The starting design is a nanobody modelled against a CRP-like cAMP-activated global transcriptional regulator from Desulfovibrionaceae. All structures and binding effects here are computed, not measured.

Target: MKSSYNQLAKELLDAYARRSQQTMAQITETTVPSGTLIINQEELLESVFIVLHGSMKIHLNTTKGTEYLVAIIGPGELIGEVEALTEDLATCSVTAMTESRVAKISQYAYRCWLKDDHEFTQLINRIISKRLQMLTKRSAIRLSYPMEYSVLKLLKMASIQNEPKKFDISKDGIANYLGTSVRSINRILKDLQSKKVLSTSKTIEIISMDNLEKALRAHNE

Starting nanobody: QVQLVESGGGLVQPGGSLRLSCAASGFTLSDYVMNWVRQPPGKGLEWVSGIFWDSDTSVYADSVEGRFTIIRDNDKKMVYLQMTSLKTEDTAVYYCAKDWDRVIPVDGGFFDHEGQGTQVTVSS

Modelled complex:
Amino acid sequence: MKSSYNQLAKELLDAYARRSQQTMAQITETTVPSGTLIINQEELLESVFIVLHGSMKIHLNTTKGTEYLVAIIGPGELIGEVEALTEDLATCSVTAMTESRVAKISQYAYRCWLKDDHEFTQLINRIISKRLQMLTKRSAIRLSYPMEYSVLKLLKMASIQNEPKKFDISKDGIANYLGTSVRSINRILKDLQSKKVLSTSKTIEIISMDNLEKALRAHNE
Amino acid sequence: QVQLVESGGGLVQPGGSLRLSCAASGFTLSDYVMNWVRQPPGKGLEWVSGIFWDSDTSVYADSVEGRFTIIRDNDKKMVYLQMTSLKTEDTAVYYCAKDWDRVIPVDGGFFDHEGQGTQVTVSS
Repeated sequence: MKSSYNQLAKELLDAYARRSQQTMAQITETTVPSGTLIINQEELLESVFIVLHGSMKIHLNTTKGTEYLVAIIGPGELIGEVEALTEDLATCSVTAMTESRVAKISQYAYRCWLKDDHEFTQLINRIISKRLQMLTKRSAIRLSYPMEYSVLKLLKMASIQNEPKKFDISKDGIANYLGTSVRSINRILKDLQSKKVLSTSKTIEIISMDNLEKALRAHNE
Repeated sequence: QVQLVESGGGLVQPGGSLRLSCAASGFTLSDYVMNWVRQPPGKGLEWVSGIFWDSDTSVYADSVEGRFTIIRDNDKKMVYLQMTSLKTEDTAVYYCAKDWDRVIPVDGGFFDHEGQGTQVTVSS
């Protein structure tokens, strides 16, 4: 079984290269400069795209005008293929990060290609299935991270950015940042104090960076 | 066992050049998007550069675009970061990181870095 997502990207480019003349007539290839907006968030999508060369950033623009970068994608990636079947508005914006070449396919032509080319349909099913598998695995990893590990990473980051001996970070601040309760944070701080990582007398204070690093390594095993 | 070993750091003057190396073992290098991330003094991890499976598609953070080049050698199981026109702001510990899929998660807390990193110091 071909299991690598990068192998599926290669197969998509191969399938594109072997597309029928009928399918080819329904596709426009274009080269876009860096910075070109391919898909605007909240917009109705009429097309599916294949990245033939180059790279794209997937991003969200918040109502406050800030940009949150979700992901960067490269050759052999599909854009808009899910929305072609669900008929939802674009969840994210997509912008070229480098000069890029894309194949633009109307949603109608994409559905015809799926109908007319069984091997292409099988490939798309494998690509979507692999994406789901990877998303599931990433979600399981994120959910399986113990909250103690997250607190340790936050403390390490804060100690590097500030004086390492003493923090002004409050228990409420840590709980808010990590999306958990103050009660959970209190338990974790007690555990870390018993491991001689920190003191909580008046403020949270790291007393041993070596013990902090040791605790981080223990969670990675 | 996955191992990533960074080397090639050092002290360099502004405007200078360095080439960082990452020796990869315990996995098939060509199956992954490979990244460089860095940790400036007193700051969190930030993404620097990534290179896709085709070895021709590379991407860079705005702060290093035009100055750094990421290179992969799948046969030698090496990833490189060629740095030129170095600035004091480039001072950091540099880490090589692998990712399982073709998506680069630029949210620095999710990079899977294993090595000790290599220190780059840019100062007069």

Residues are numbered sequentially along each chain, not by an antibody scheme. The binder's F52 lies across target residues I72 to P75, and its W53 rests on the target helix bearing N6, A9, K10 and L13. In the binder's long CDR3 loop, I104 pairs backbones with target I72, D99 and D101 form salt bridges with target R138, and R102 forms one with target E77.

## P105W

The binder's P105 only grazes target V70 and R138. With P105W, is binding tightened or loosened?

Tightened, the prediction suggests. The pose shifts, W105 packs against target V70, A71 and R138, and binder V106 gains a backbone hydrogen bond to V70. The added packing and pairing seem to outweigh the loss of the R138 salt bridges. This variant becomes the incumbent, the design that edits build on and are compared with.

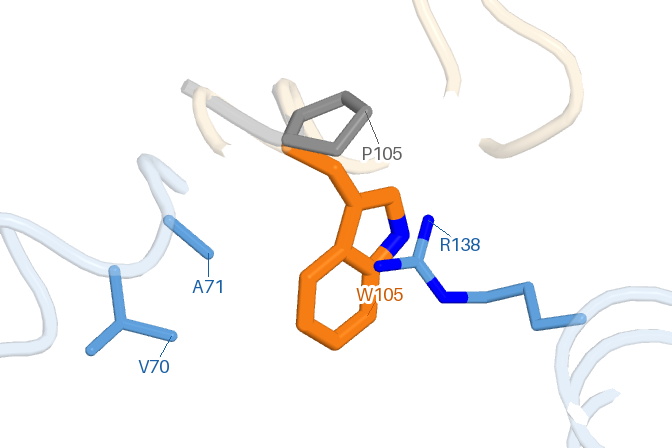
P105W, with the old binder laid onto the new pose, shows the old side chain in gray, the new in orange, and target V70, A71 and R138 in blue. In every panel, a dashed line is a polar contact in that particular model; the description keeps to bonds found in a majority of the models.

## T57L+F110W

Binder T57 touches target G54 and P75, while binder F110 meets target R138 and I141. Is T57L+F110W an upgrade or a downgrade?

A predicted downgrade. No reliable pose emerges, so contacts cannot explain it, though either larger side chain might crowd its site.

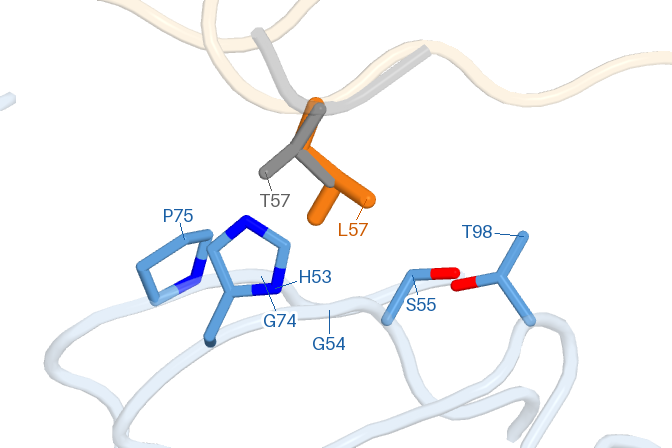
T57L is laid onto the earlier pose, near target G54, S55 and P75.

## G109Y

Binder G109 hardly reaches target K153. Weaker or stronger: the binder with G109Y?

Neither, as modelled. The tyrosine lies against target Y145, Y149 and K153, but this extra contact brings no evident gain. The incumbent keeps its glycine.

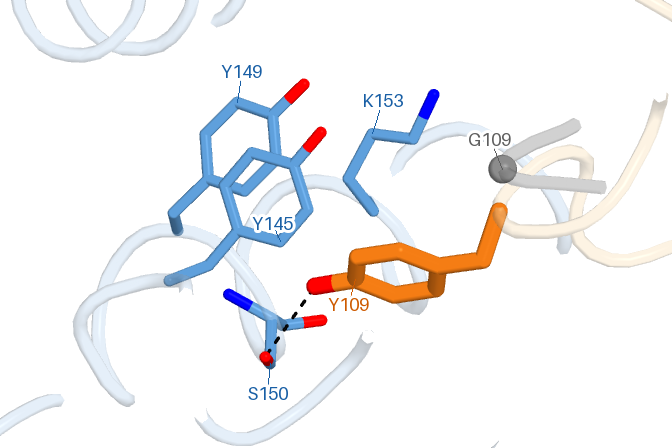
G109Y appears with target Y145, Y149 and K153.

## R102G+V106Y

Binder R102 touches target Y5 and pairs with E77, close to the like charge of target R131. Binder V106 rests on target L69 and V70. How does R102G+V106Y rate for binding?

Highly beneficial, by prediction, and both edits enter the incumbent. G102 makes little contact, while Y106 keeps the V70 backbone bond and spans target L69, M157 and Q161. Relief of charge repulsion and broader packing could both help; neither edit is tested alone.

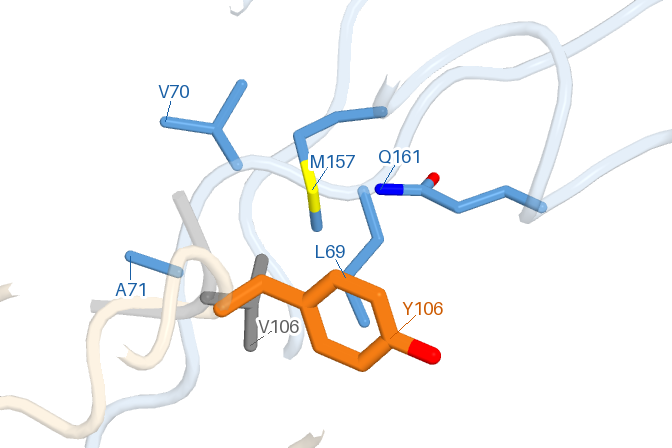
V106Y is shown among target L69, V70, M157 and Q161.

## F52Q+W100F

Binder F52 covers target I72 to P75, and binder W100 leans on target K137 and I141. Is binding impaired by F52Q+W100F?

Yes, severely, in the prediction. The variant cannot be placed with confidence. A polar amide may be a poor substitute for the ring at 52, but the smaller ring at 100 could also matter.

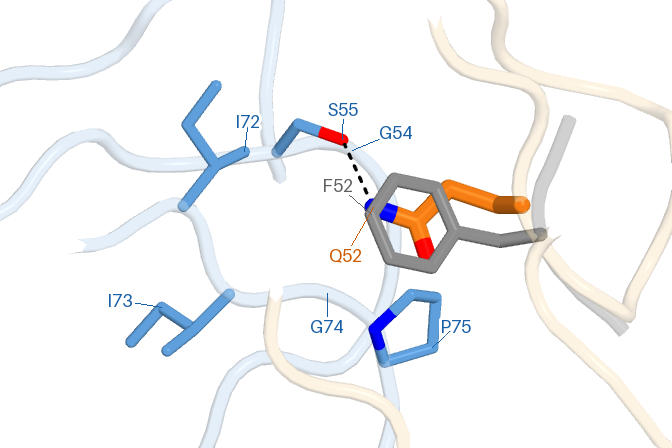
F52Q is drawn beside target I72, I73, G74 and P75.

## F52S

The incumbent's F52 still lies over target I72 to P75. Should we expect F52S to leave binding intact, or change it?

Change it, much for the worse, as computed. Again there is no dependable pose, but this time the edit stands alone. Serine is probably too small and polar to cover this largely nonpolar stretch.

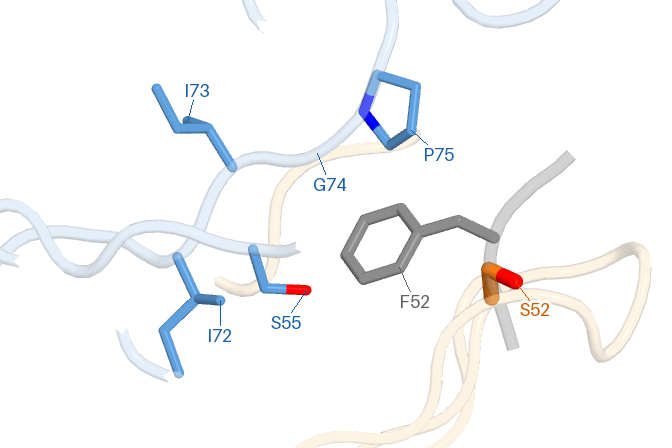
F52S appears with target S55 and I72 to P75.

## W53S+D101F

Binder W53 contacts target N6, A9, K10, L13 and P75, and hydrogen-bonds to the P75 backbone. Binder D101 touches target M134. Does W53S+D101F tighten binding or loosen it?

It loosens it greatly, by the look of the model. S53 merely brushes target K10, while F101 meets target M134 and R138. The vacated tryptophan site is a likely cause, though this pair cannot establish that.

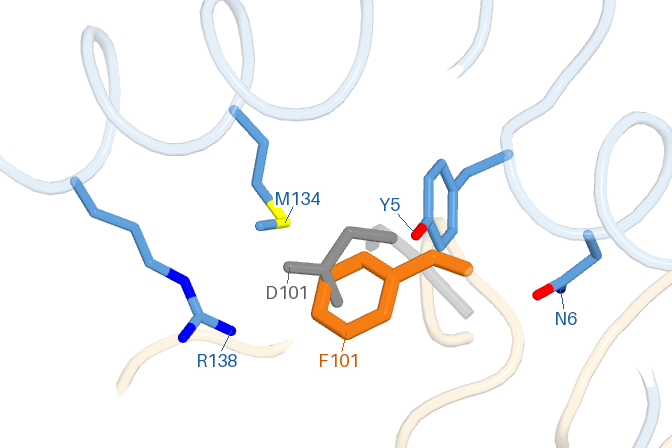
D101F is shown with target Y5, N6, M134 and R138.

## W53G

Binder W53 bridges the target's N6 to L13 helix and its P75 loop. For binding, is W53G an upgrade or a downgrade?

A steep downgrade is predicted. Glycine holds no lasting contact with the target. With no other edit involved, the indole's broad surface and hydrogen bond look like a main anchor.

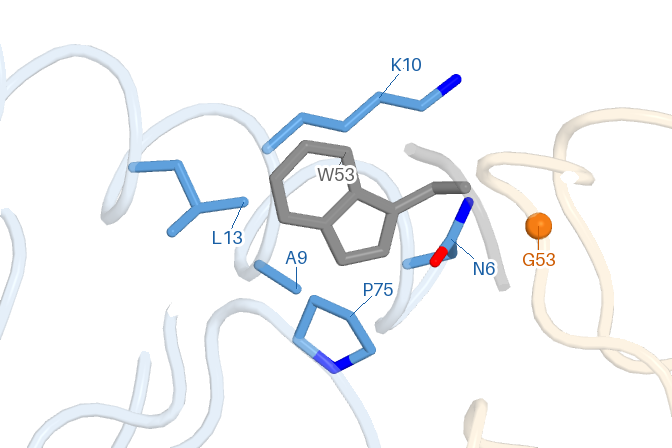
W53G is seen against target N6, A9, K10, L13 and P75.

## T57S+W100D

Binder T57 sits on target G54, S55 and P75, and binder W100 on target K137 and I141. Weaker or stronger: the binder with T57S+W100D?

Weaker, as modelled. S57 hydrogen-bonds to the target's G54 backbone, but D100 only skims target Y5, and binder F110 loses target I141. Uncovering that nonpolar residue may cost more than the new bond returns.

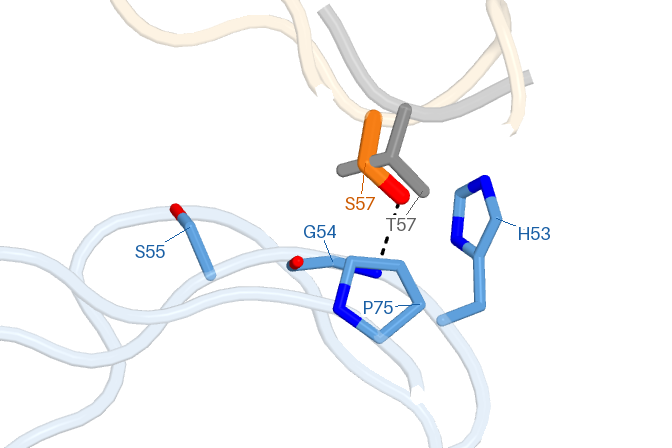
T57S appears beside target H53, G54, S55 and P75.

## W53Y+D99H

Binder W53 fits between the target's N6 to L13 helix and P75, and binder D99 hydrogen-bonds to target N6. How does W53Y+D99H rate?

Very harmful, going by the prediction. Y53 keeps the bond to the target's P75 backbone but no longer packs against L13 or P75, and H99 finds no steady partner. The smaller ring, the lost N6 bond, or both may be responsible.

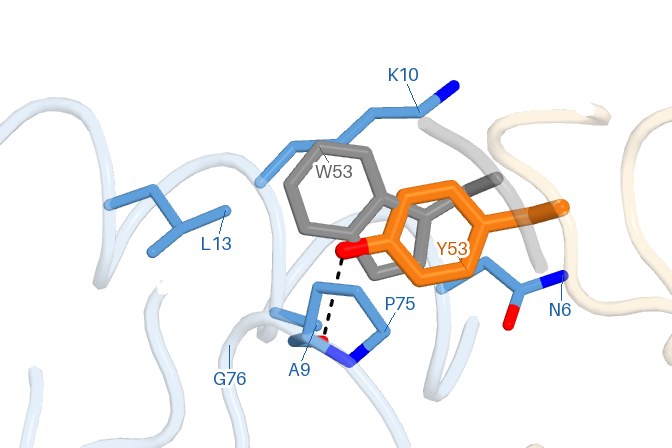
W53Y is drawn with target N6, A9, K10, L13 and P75.

## V103W+W105P

Binder V103 touches target I73, and binder W105 covers target V70, A71 and R138. Is binding impaired by V103W+W105P?

Yes, predicted binding falls sharply. W103 reaches target Y5, A71, I73, M134 and R138, but P105 makes scant contact. The pose shifts, and hydrogen bonds to the target's V70 and P75 backbones disappear. Since tryptophan at 105 helped earlier, its removal is a plausible cause.

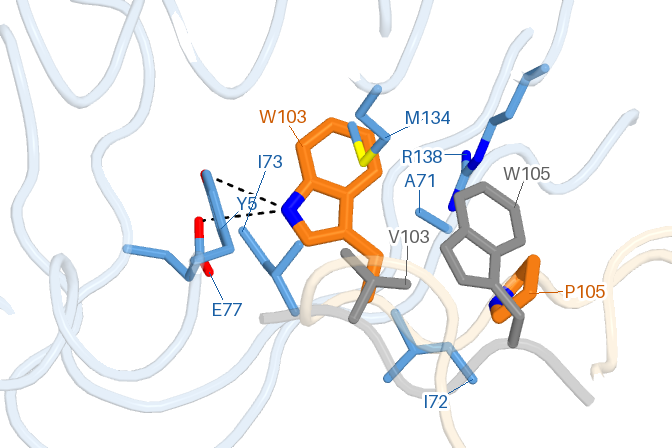
V103W+W105P is shown among target Y5, A71, I73, M134 and R138.

## T57N+D101I

Binder T57 rests on target G54, S55 and P75, and binder D101 on target M134. Should we expect T57N+D101I to preserve binding, or change it?

Change it, and far for the worse in the model. N57 hydrogen-bonds to the target's G54 backbone, and I101 meets target Y5. The binder shifts and loses its bonds to the target's V70 and P75 backbones, suggesting that one or both edits disturb the wider fit.

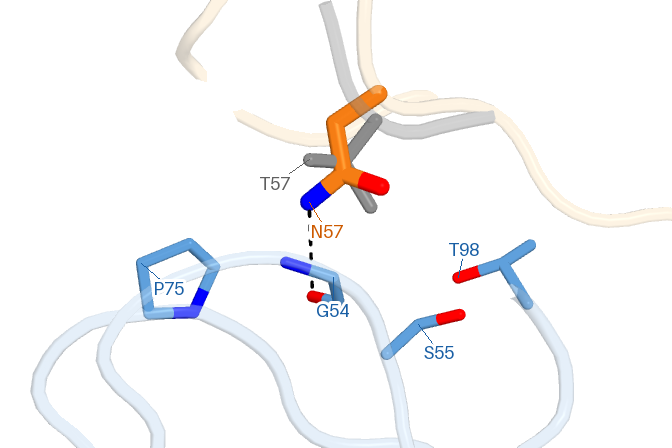
T57N appears near target G54, S55 and P75, with the old binder laid onto the new pose.

## V103W+Y106P

Binder V103 contacts target I73. Binder Y106 touches target L69, M157 and Q161 and pairs backbones with V70. With V103W+Y106P, is binding tightened or loosened?

Tightened, according to the prediction, and this variant becomes the incumbent. W103 nestles among target I58, A71, I73, R131 and M134 and hydrogen-bonds to E77. P106 lies on target L69 and I72 but, lacking an amide hydrogen, gives up the V70 bond; binder W53 also loses its P75 bond. Filling the space around 103 probably repays these losses, though the proline may contribute.

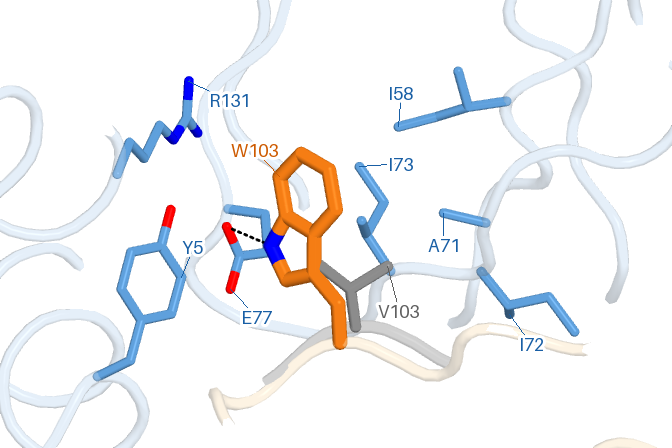
V103W is drawn among target I58, A71, I73, E77 and R131.

## T57M+D107L

Binder T57 now touches target G54 and S55, and binder D107 touches target M157. Is T57M+D107L an upgrade or a downgrade?

A large computed downgrade. M57 meets target H53 and G54, and L107 spreads over target Y68, L69, M157, A158 and Q161. Binder D99 loses its bond to target N6, but the contacts do not readily explain so large a drop.

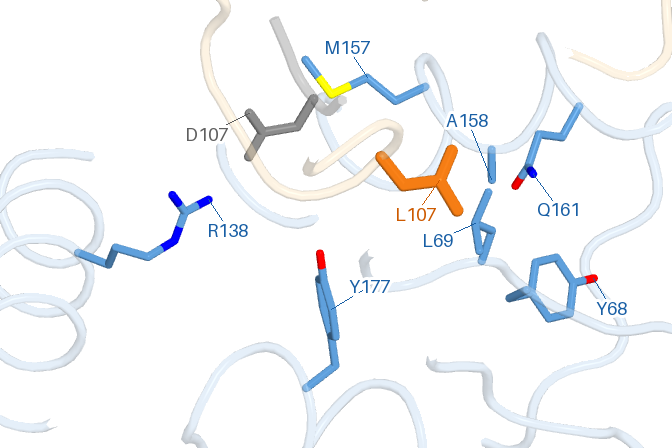
D107L appears with target Y68, L69, M157, A158 and Q161.

## F52T+D107F

Binder F52 lies along target I72 to P75, and binder D107 against target M157. Weaker or stronger: the binder with F52T+D107F?

Far weaker, by prediction, with no trustworthy pose. This fits the other replacements of the ring at 52, although a nonpolar residue at 107 may also hurt.

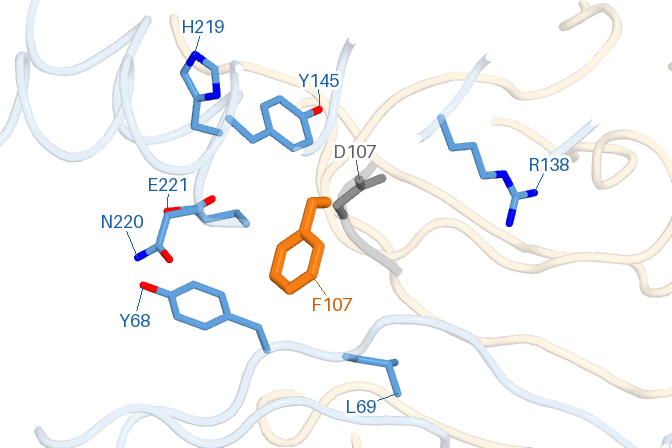
D107F is shown with target Y68, L69, R138 and Y145.

## What the target favors

The best design overall differs from the start by R102G+V103W+P105W+V106P. It is predicted to bind far better than the start, and its interface is modelled with confidence.

Its sequence: QVQLVESGGGLVQPGGSLRLSCAASGFTLSDYVMNWVRQPPGKGLEWVSGIFWDSDTSVYADSVEGRFTIIRDNDKKMVYLQMTSLKTEDTAVYYCAKDWDGWIWPDGGFFDHEGQGTQVTVSS

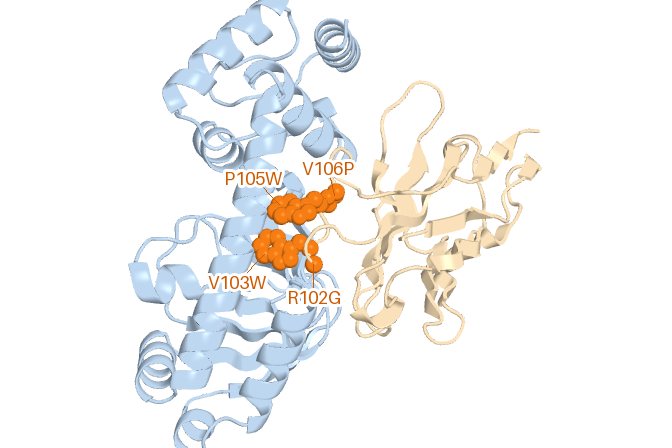
The whole final complex shows the target in pale blue, the binder in pale orange, and side chains that differ from the start as orange spheres.

The predictions favor large aromatic side chains around the target's V70 to P75 stretch. The binder's F52 covers that stretch, its W53 links it to the N6 helix, and its W105 links it to R138; single edits support all three. Tryptophan at binder position 103 adds nonpolar packing and a hydrogen bond to target E77, though its gain appears only alongside P106, with W105 retained.

Around these, the favored binder keeps I104 paired with the target's I72 backbone, W100 and F110 over target I141, and D99 bonded to target N6. Paired edits suggest glycine over arginine at binder position 102, near target R131, and either tyrosine or proline at 106, against target L69.

The predictions argue against shrinking binder F52 or W53 or returning 105 to proline. Replacing binder T57, or making D101 or D107 nonpolar, also fares poorly, though always in company with another edit. More contact is not enough in itself: the favored design builds up the central patch while keeping its aromatic anchors in place.